# Nanobody variants against a bacterial HPr family phosphocarrier protein

A phenylalanine on a helix of the target, a bacterial HPr family phosphocarrier protein, was the focus of the starting nanobody, which approached it with all three CDR loops. Nothing was tested at the bench: the structures and all effects on binding were predictions.

Target sequence: MVRFEFLIKDPAGLLPEAAGKLVKEAIHCTSKVRIRKGEKSGDAKLIFHVLSLSAKAGDTLELLVEGEKEQEEAARLKEFAEANM

Starting nanobody: EVQLVESGGGLVQPGGSLRLSCAASGRTSSTVAMAWFRQAPGQEREFVAGIIEAVNFILYADSVRGRFTNSRDNSKNTLYLQMNSLRAEDTAVYYCAAGVRVSGINLMDKSSYDYWGQGTLVTVSS

Structure prediction before any mutation:
């Protein structure tokens, strides 16, 4: 299992468009991908789970990646999240 | 209950185009997601394209990305699949599917869909 955090930098927070991009990256992973904000968590491959976190600018989210390719997929997700969130 | 009726299939040459329609009726306001799947002989149904209109989330299978366009006309409760640059491997029965469950919906997963149409055959051949 690989875990990493990223900051929501977008002043508008995690709107449907940004959430959709993250979900599309997660869907292409063979690993299980979970996303957390504090005590709230969900499956990062499910758009409504990600939207239900109600993440805002300044919030820190955690991704948890578990699978055969977890190392490379977590690295890809981290780079994507830091560049686009 | 939601009823789905596909139309627009047929025979087309490689490189050609077809537009599939999926007319929805019944309790259509309860639909959360709609998608196209396809099934070639001897194969399982595979995801082609899907949409969650309420959040403008559209997903395509890698094999059709850039060639197929999924769209919905809510005034007619109709889902369209515009298929361009068709190839022989696109030959299949195309099924429309609708899901009404918000929790756990995954557009690519056929188990997310509660209602299915009868299918329309698309044949891509010289």

Residues were numbered sequentially along each chain, without an antibody numbering scheme. The target's Phe48 initially met binder Val32, Ile52, Val102 and Ile105. Binder Phe57 lay across the target's Gly20, Val23, Lys24 and Ile47. Every mutation below was made in the binder, on the running best.

## Met108→Arg

The Met108→Arg variant ranked lower than the starting design. In CDR3, methionine had only grazed the target's Ile27, and with arginine the complex could not be modelled reliably. So small a contact hardly explained the decline.

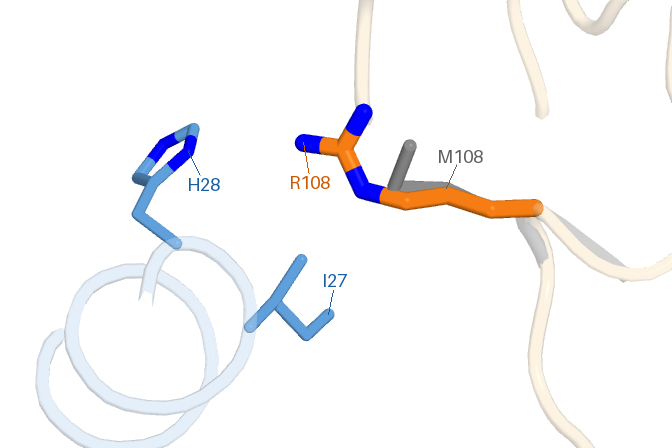
Met108→Arg, laid onto the earlier pose near target Ile27 and His28, with the old side chain gray, the new one orange and target residues blue. In every panel, a dashed line is a polar contact in that particular model; some don't hold up in repeat predictions, and the text doesn't count them.

## Ile105→Leu

With Ile105→Leu in CDR3, computed binding went up, making this the running best. Isoleucine had rested on the target's Phe48, whereas leucine merely brushed its Leu46. Elsewhere, binder Arg65 gained a hydrogen bond to target His28, so the benefit may have come from a shift in the overall fit.

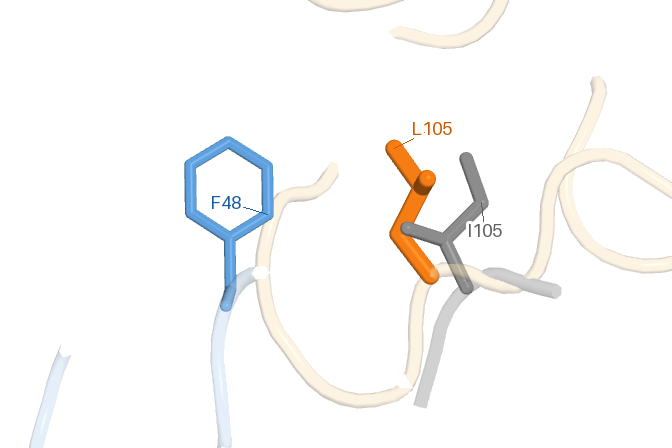
Ile105→Leu beside target Phe48.

## Ile52→Val, Gly99→Ala, Val102→Arg and Gly104→Asp

Together, Ile52→Val, Gly99→Ala, Val102→Arg and Gly104→Asp improved the modelled interface, and all were kept. Val52 in CDR2 and Arg102 in CDR3 stayed against the target's Phe48, although binder Val32 lost it. Position 99 remained without a steady contact. Asp104 formed a hydrogen bond to target His49 that glycine had lacked, a plausible contribution that this variant alone could not isolate.

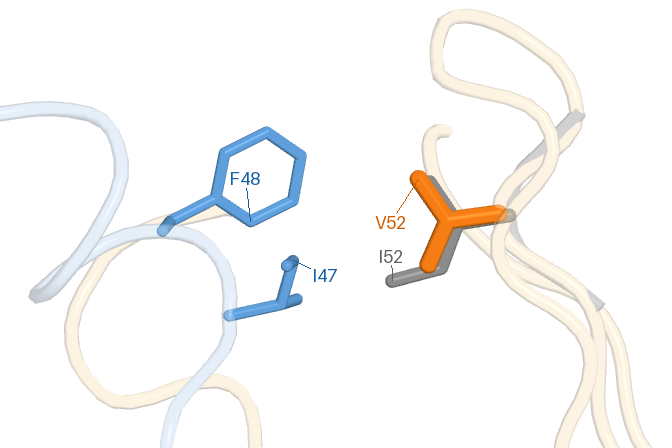
Ile52→Val beside target Ile47 and Phe48.

## Asp104→Leu

Asp104→Leu was expected to reduce affinity sharply and was discarded. Leucine has a similar shape to aspartate but cannot accept a side-chain hydrogen bond. It lost the target's His49 and found no other steady partner, suggesting that the carboxylate mattered.

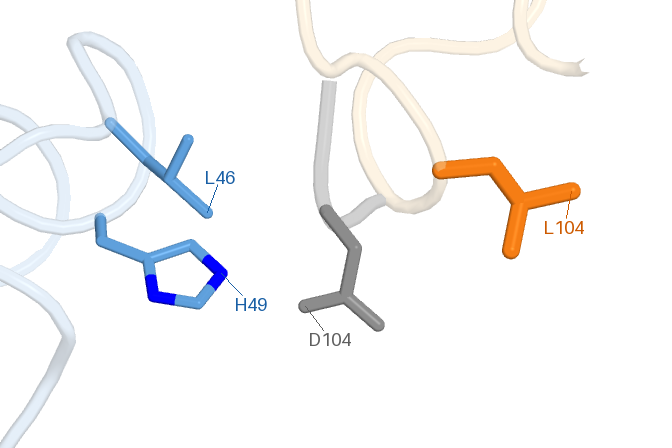
Asp104→Leu near target Leu46 and His49.

## Asp104→Tyr

The predicted effect of Asp104→Tyr was strongly negative, and aspartate stayed. The ring lay against the target's Leu46 and His49, while binder Asn106 and Met108 gained contacts with target Ile27 and His28, respectively. The extra packing apparently could not replace the hydrogen bond to His49.

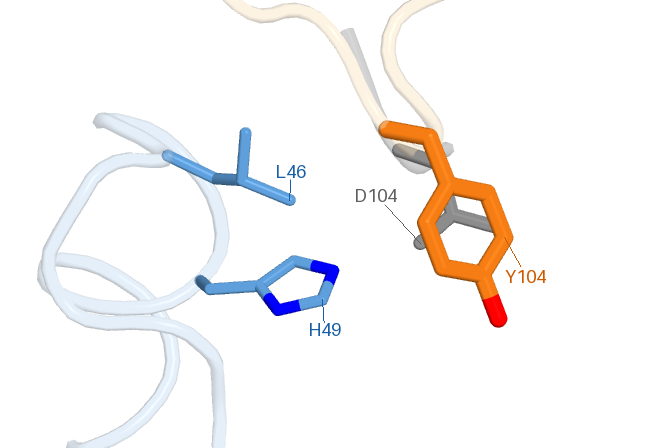
Asp104→Tyr beside target Leu46 and His49.

## Ile58→Leu, Leu59→Met and Arg102→Pro

The variant combining Ile58→Leu, Leu59→Met and Arg102→Pro ranked far lower and was dropped. In the running best, the Ile58 backbone bonded to the target's Lys24, Leu59 met its Ile27, and Arg102 its Phe48. No dependable pose remained. Proline may have distorted CDR3, but the two CDR2 mutations could also have been responsible.

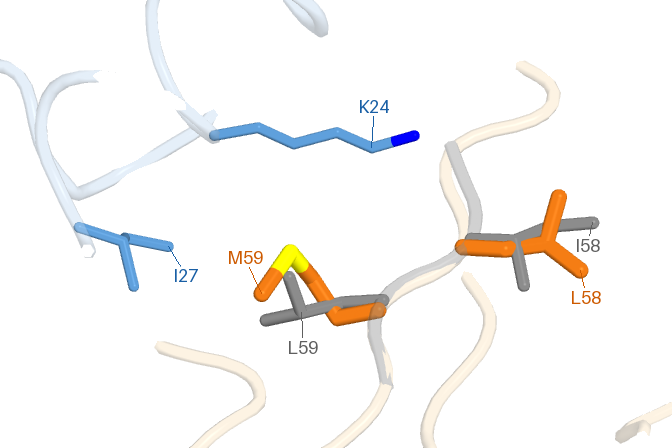
Leu59→Met and Ile58→Leu near target Lys24 and Ile27.

## Leu59→Pro

Computed binding went down with Leu59→Pro, so leucine was retained. Proline only skimmed the target's Lys24 and Ile27, and binder Ile58 lost its backbone hydrogen bond to Lys24, perhaps because proline constrained the neighbouring chain. Framework Asp62 gained packing and a hydrogen bond with target His28, evidently too little compensation.

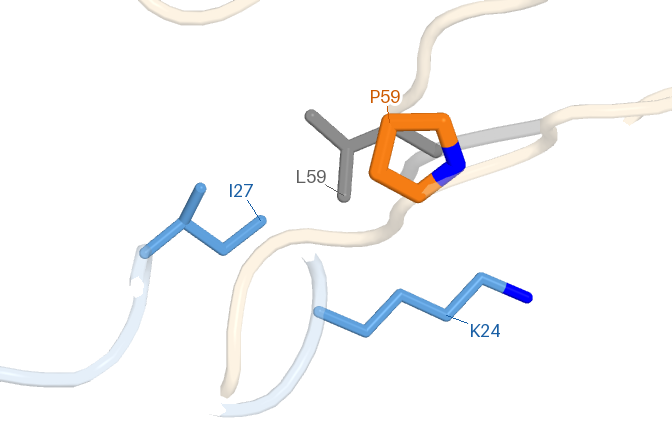
Leu59→Pro beside target Lys24 and Ile27.

## Val52→Ile, Phe57→Gly, Leu59→Asp and Asp104→Glu

Under Val52→Ile, Phe57→Gly, Leu59→Asp and Asp104→Glu, the modelled interface deteriorated badly, and the set was rejected. No reliable pose emerged. Glycine removed the ring spanning four target residues, and aspartate put a charge where leucine had met the target's hydrophobic Ile27. Either could have been costly, as could lengthening the acid that bonded to target His49.

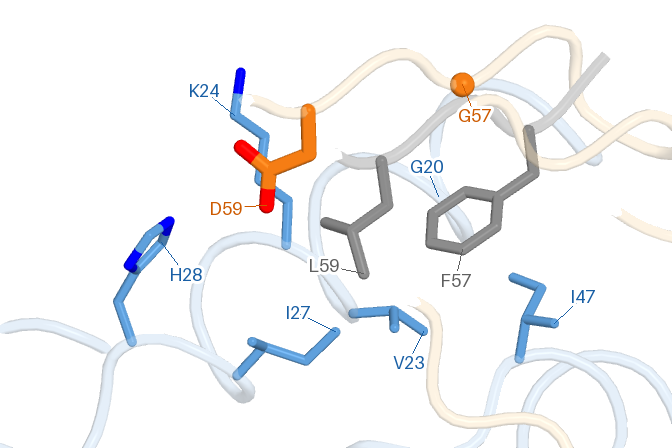
Phe57→Gly and Leu59→Asp near target Gly20, Val23, Lys24, Ile27, His28 and Ile47.

## Phe57→Leu, Arg102→Leu and Asp104→Asn

Phe57→Leu, Arg102→Leu and Asp104→Asn had a large negative predicted effect and were not kept. The binder could no longer be placed with confidence. Leucine at 57 offered less surface than the ring, position 102 lost its charge beside target Phe48, and asparagine neutralised the partner of target His49. Their separate costs were unknown.

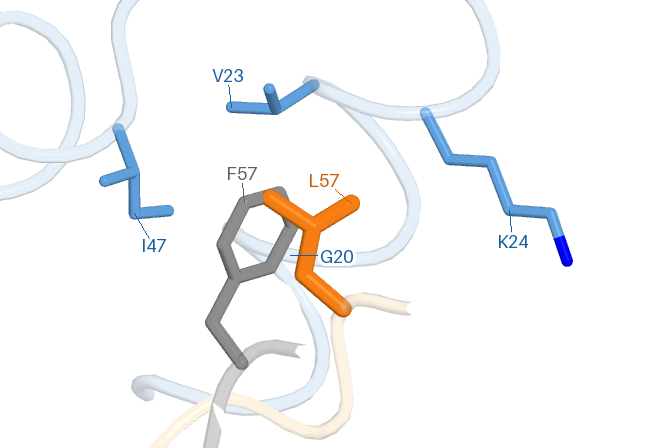
Phe57→Leu near target Gly20, Val23, Lys24 and Ile47.

## Met108→Arg on the updated binder

Made again, Met108→Arg ranked higher and became the running best. Methionine had by then settled against the target's Ile27, and arginine kept that contact, presumably through its hydrocarbon stem. No new bond explained the gain. Since the same mutation had lowered the starting design's rank, its value seemed to depend on the intervening changes.

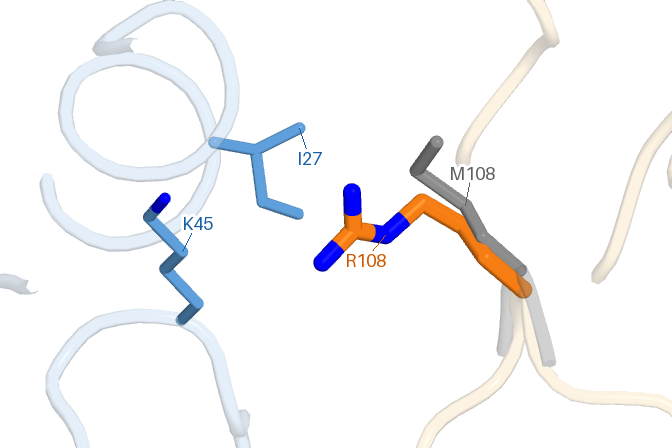
Met108→Arg near target Ile27 and Lys45.

## Val55→Leu, Ile58→Tyr, Arg102→His and Arg108→Glu

Val55→Leu, Ile58→Tyr, Arg102→His and Arg108→Glu were together expected to reduce affinity greatly, leaving the running best unchanged. Leu55 added the target's Ile47 and Phe48 to valine's contacts with Pro16 and Leu51. Tyr58 preserved the backbone bond to target Lys24, and His102 stayed on Phe48, but Glu108 scarcely reached target Ile27. That weaker contact, or the loss of two positive charges, may have outweighed the added packing.

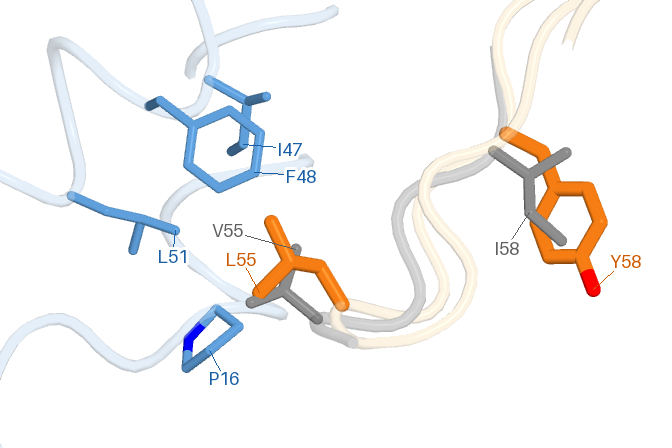
Val55→Leu and Ile58→Tyr, with target Pro16, Ile47, Phe48 and Leu51.

## Arg101→Ser, Ser103→Lys and Asn106→Asp

The predicted effect of Arg101→Ser, Ser103→Lys and Asn106→Asp, all in CDR3, was positive, and the three were carried forward. Positions 101 and 103 had no steady target contact before or after, and Asp106 lay on the target's Leu46 as asparagine had. The contacts left the gain unexplained, though redistributed charge may have helped.

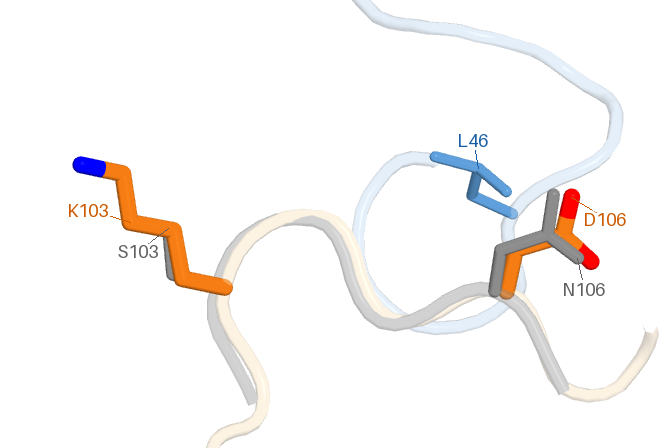
Asn106→Asp and Ser103→Lys, with target Leu46.

## Arg108→Phe

Arg108→Phe made the modelled interface deteriorate and was set aside. The ring still met the target's Ile27, but a hydrogen bond from binder Asp62 to target His28, present in the running best, disappeared. The rigid side chain may have disturbed this edge of the site.

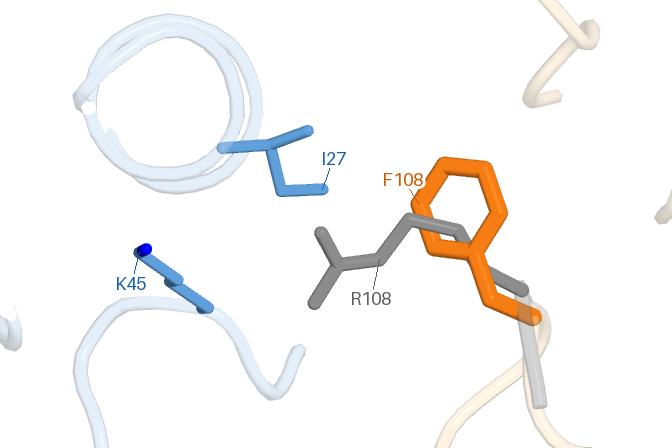
Arg108→Phe near target Ile27 and Lys45.

## Val55→Ala, Arg102→Lys and Arg108→Tyr

Computed binding fell steeply with Val55→Ala, Arg102→Lys and Arg108→Tyr, and none was adopted. No trustworthy pose was obtained. Alanine offered less surface to the target's Pro16 and Leu51, and tyrosine again put a ring at 108, but neither effect could be separated from that of lysine at 102.

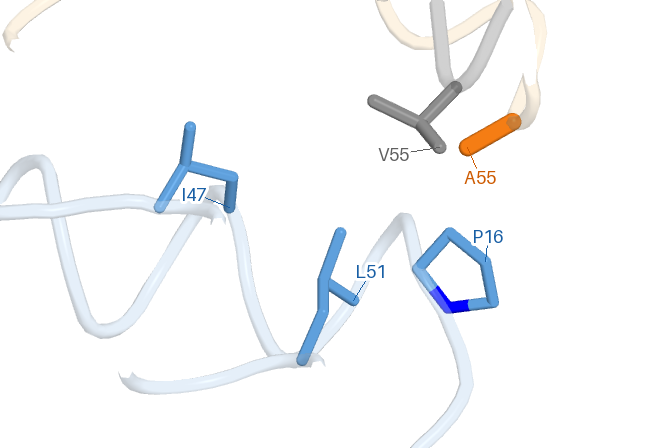
Val55→Ala near target Pro16, Ile47 and Leu51.

## Val55→Ile, Phe57→Leu, Leu59→Arg and Leu105→Asp

A variant carrying Val55→Ile, Phe57→Leu, Leu59→Arg and Leu105→Asp ranked far below the running best and was discarded. Its placement was uncertain. Besides losing the ring at 57, it put charges in place of two leucines, one on the target's Ile27 and one by then on its Phe48. Burying such charges is generally costly, although no single cause was established.

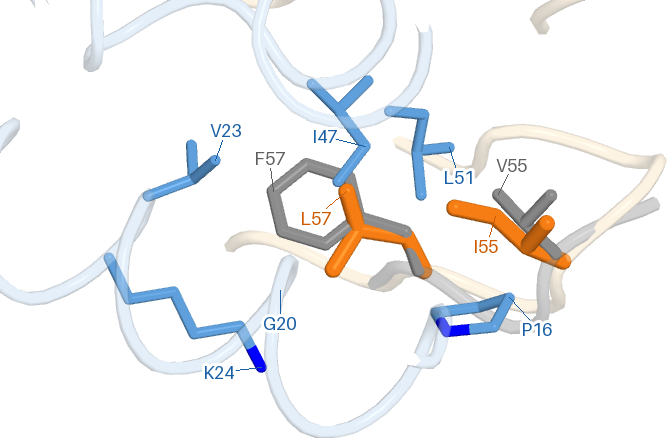
Val55→Ile and Phe57→Leu, laid onto the earlier pose near target Pro16, Gly20, Val23, Lys24, Ile47 and Leu51.

## Lys103→Arg

Lys103→Arg left computed binding essentially unchanged, and lysine stayed. Neither side chain held a steady target contact, and both were positively charged, which probably made the exchange neutral.

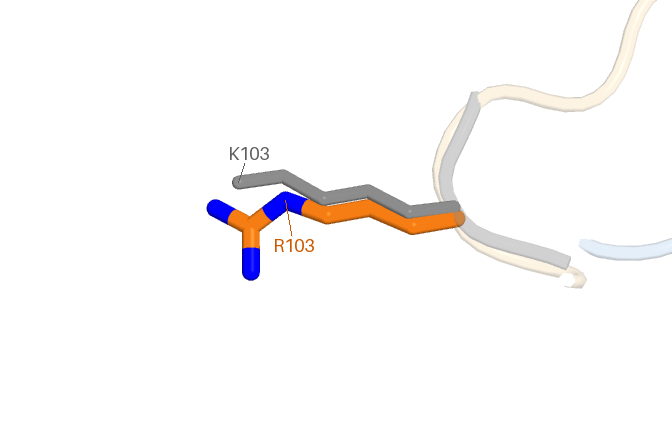
Lys103→Arg, with no target residue close enough to be drawn.

## The resulting design

The best design overall was the variant that added Ser101, Lys103 and Asp106. It also carried Val52, Ala99, Arg102, Asp104, Leu105 and Arg108, and ranked far higher than the start, with a confidently predicted interface.

Final nanobody: EVQLVESGGGLVQPGGSLRLSCAASGRTSSTVAMAWFRQAPGQEREFVAGIVEAVNFILYADSVRGRFTNSRDNSKNTLYLQMNSLRAEDTAVYYCAAAVSRKDLDLRDKSSYDYWGQGTLVTVSS

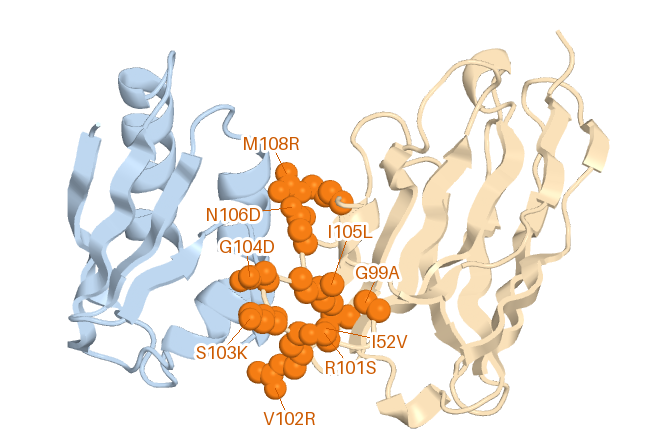
The final complex, with the target pale blue, the binder pale orange and side chains differing from the start as orange spheres.

## What the target favored

The predictions favored hydrophobic cover for the target's helices. Binder Val52, Leu105 and Arg102 surrounded target Phe48, Val55 met Pro16 and Leu51, and aromatic Phe57 spanned Gly20, Val23, Lys24 and Ile47. Target Ile27 was best served by Leu59 and, in the later background, the long, flexible Arg108.

The clearest polar preference was for Asp104, hydrogen-bonded to target His49. The binder's Ile58 backbone bonded to target Lys24 and its Asp62 to His28, while Asp106 lay against target Leu46.

Single mutations argued against leucine or tyrosine at 104, proline at 59 and phenylalanine at 108. Shrinking Phe57, replacing Arg102, or charging positions 59 and 105 also looked unfavorable, but only in combined variants. Overall, the predictions favored preserving the hydrogen bonds over adding packing at their expense.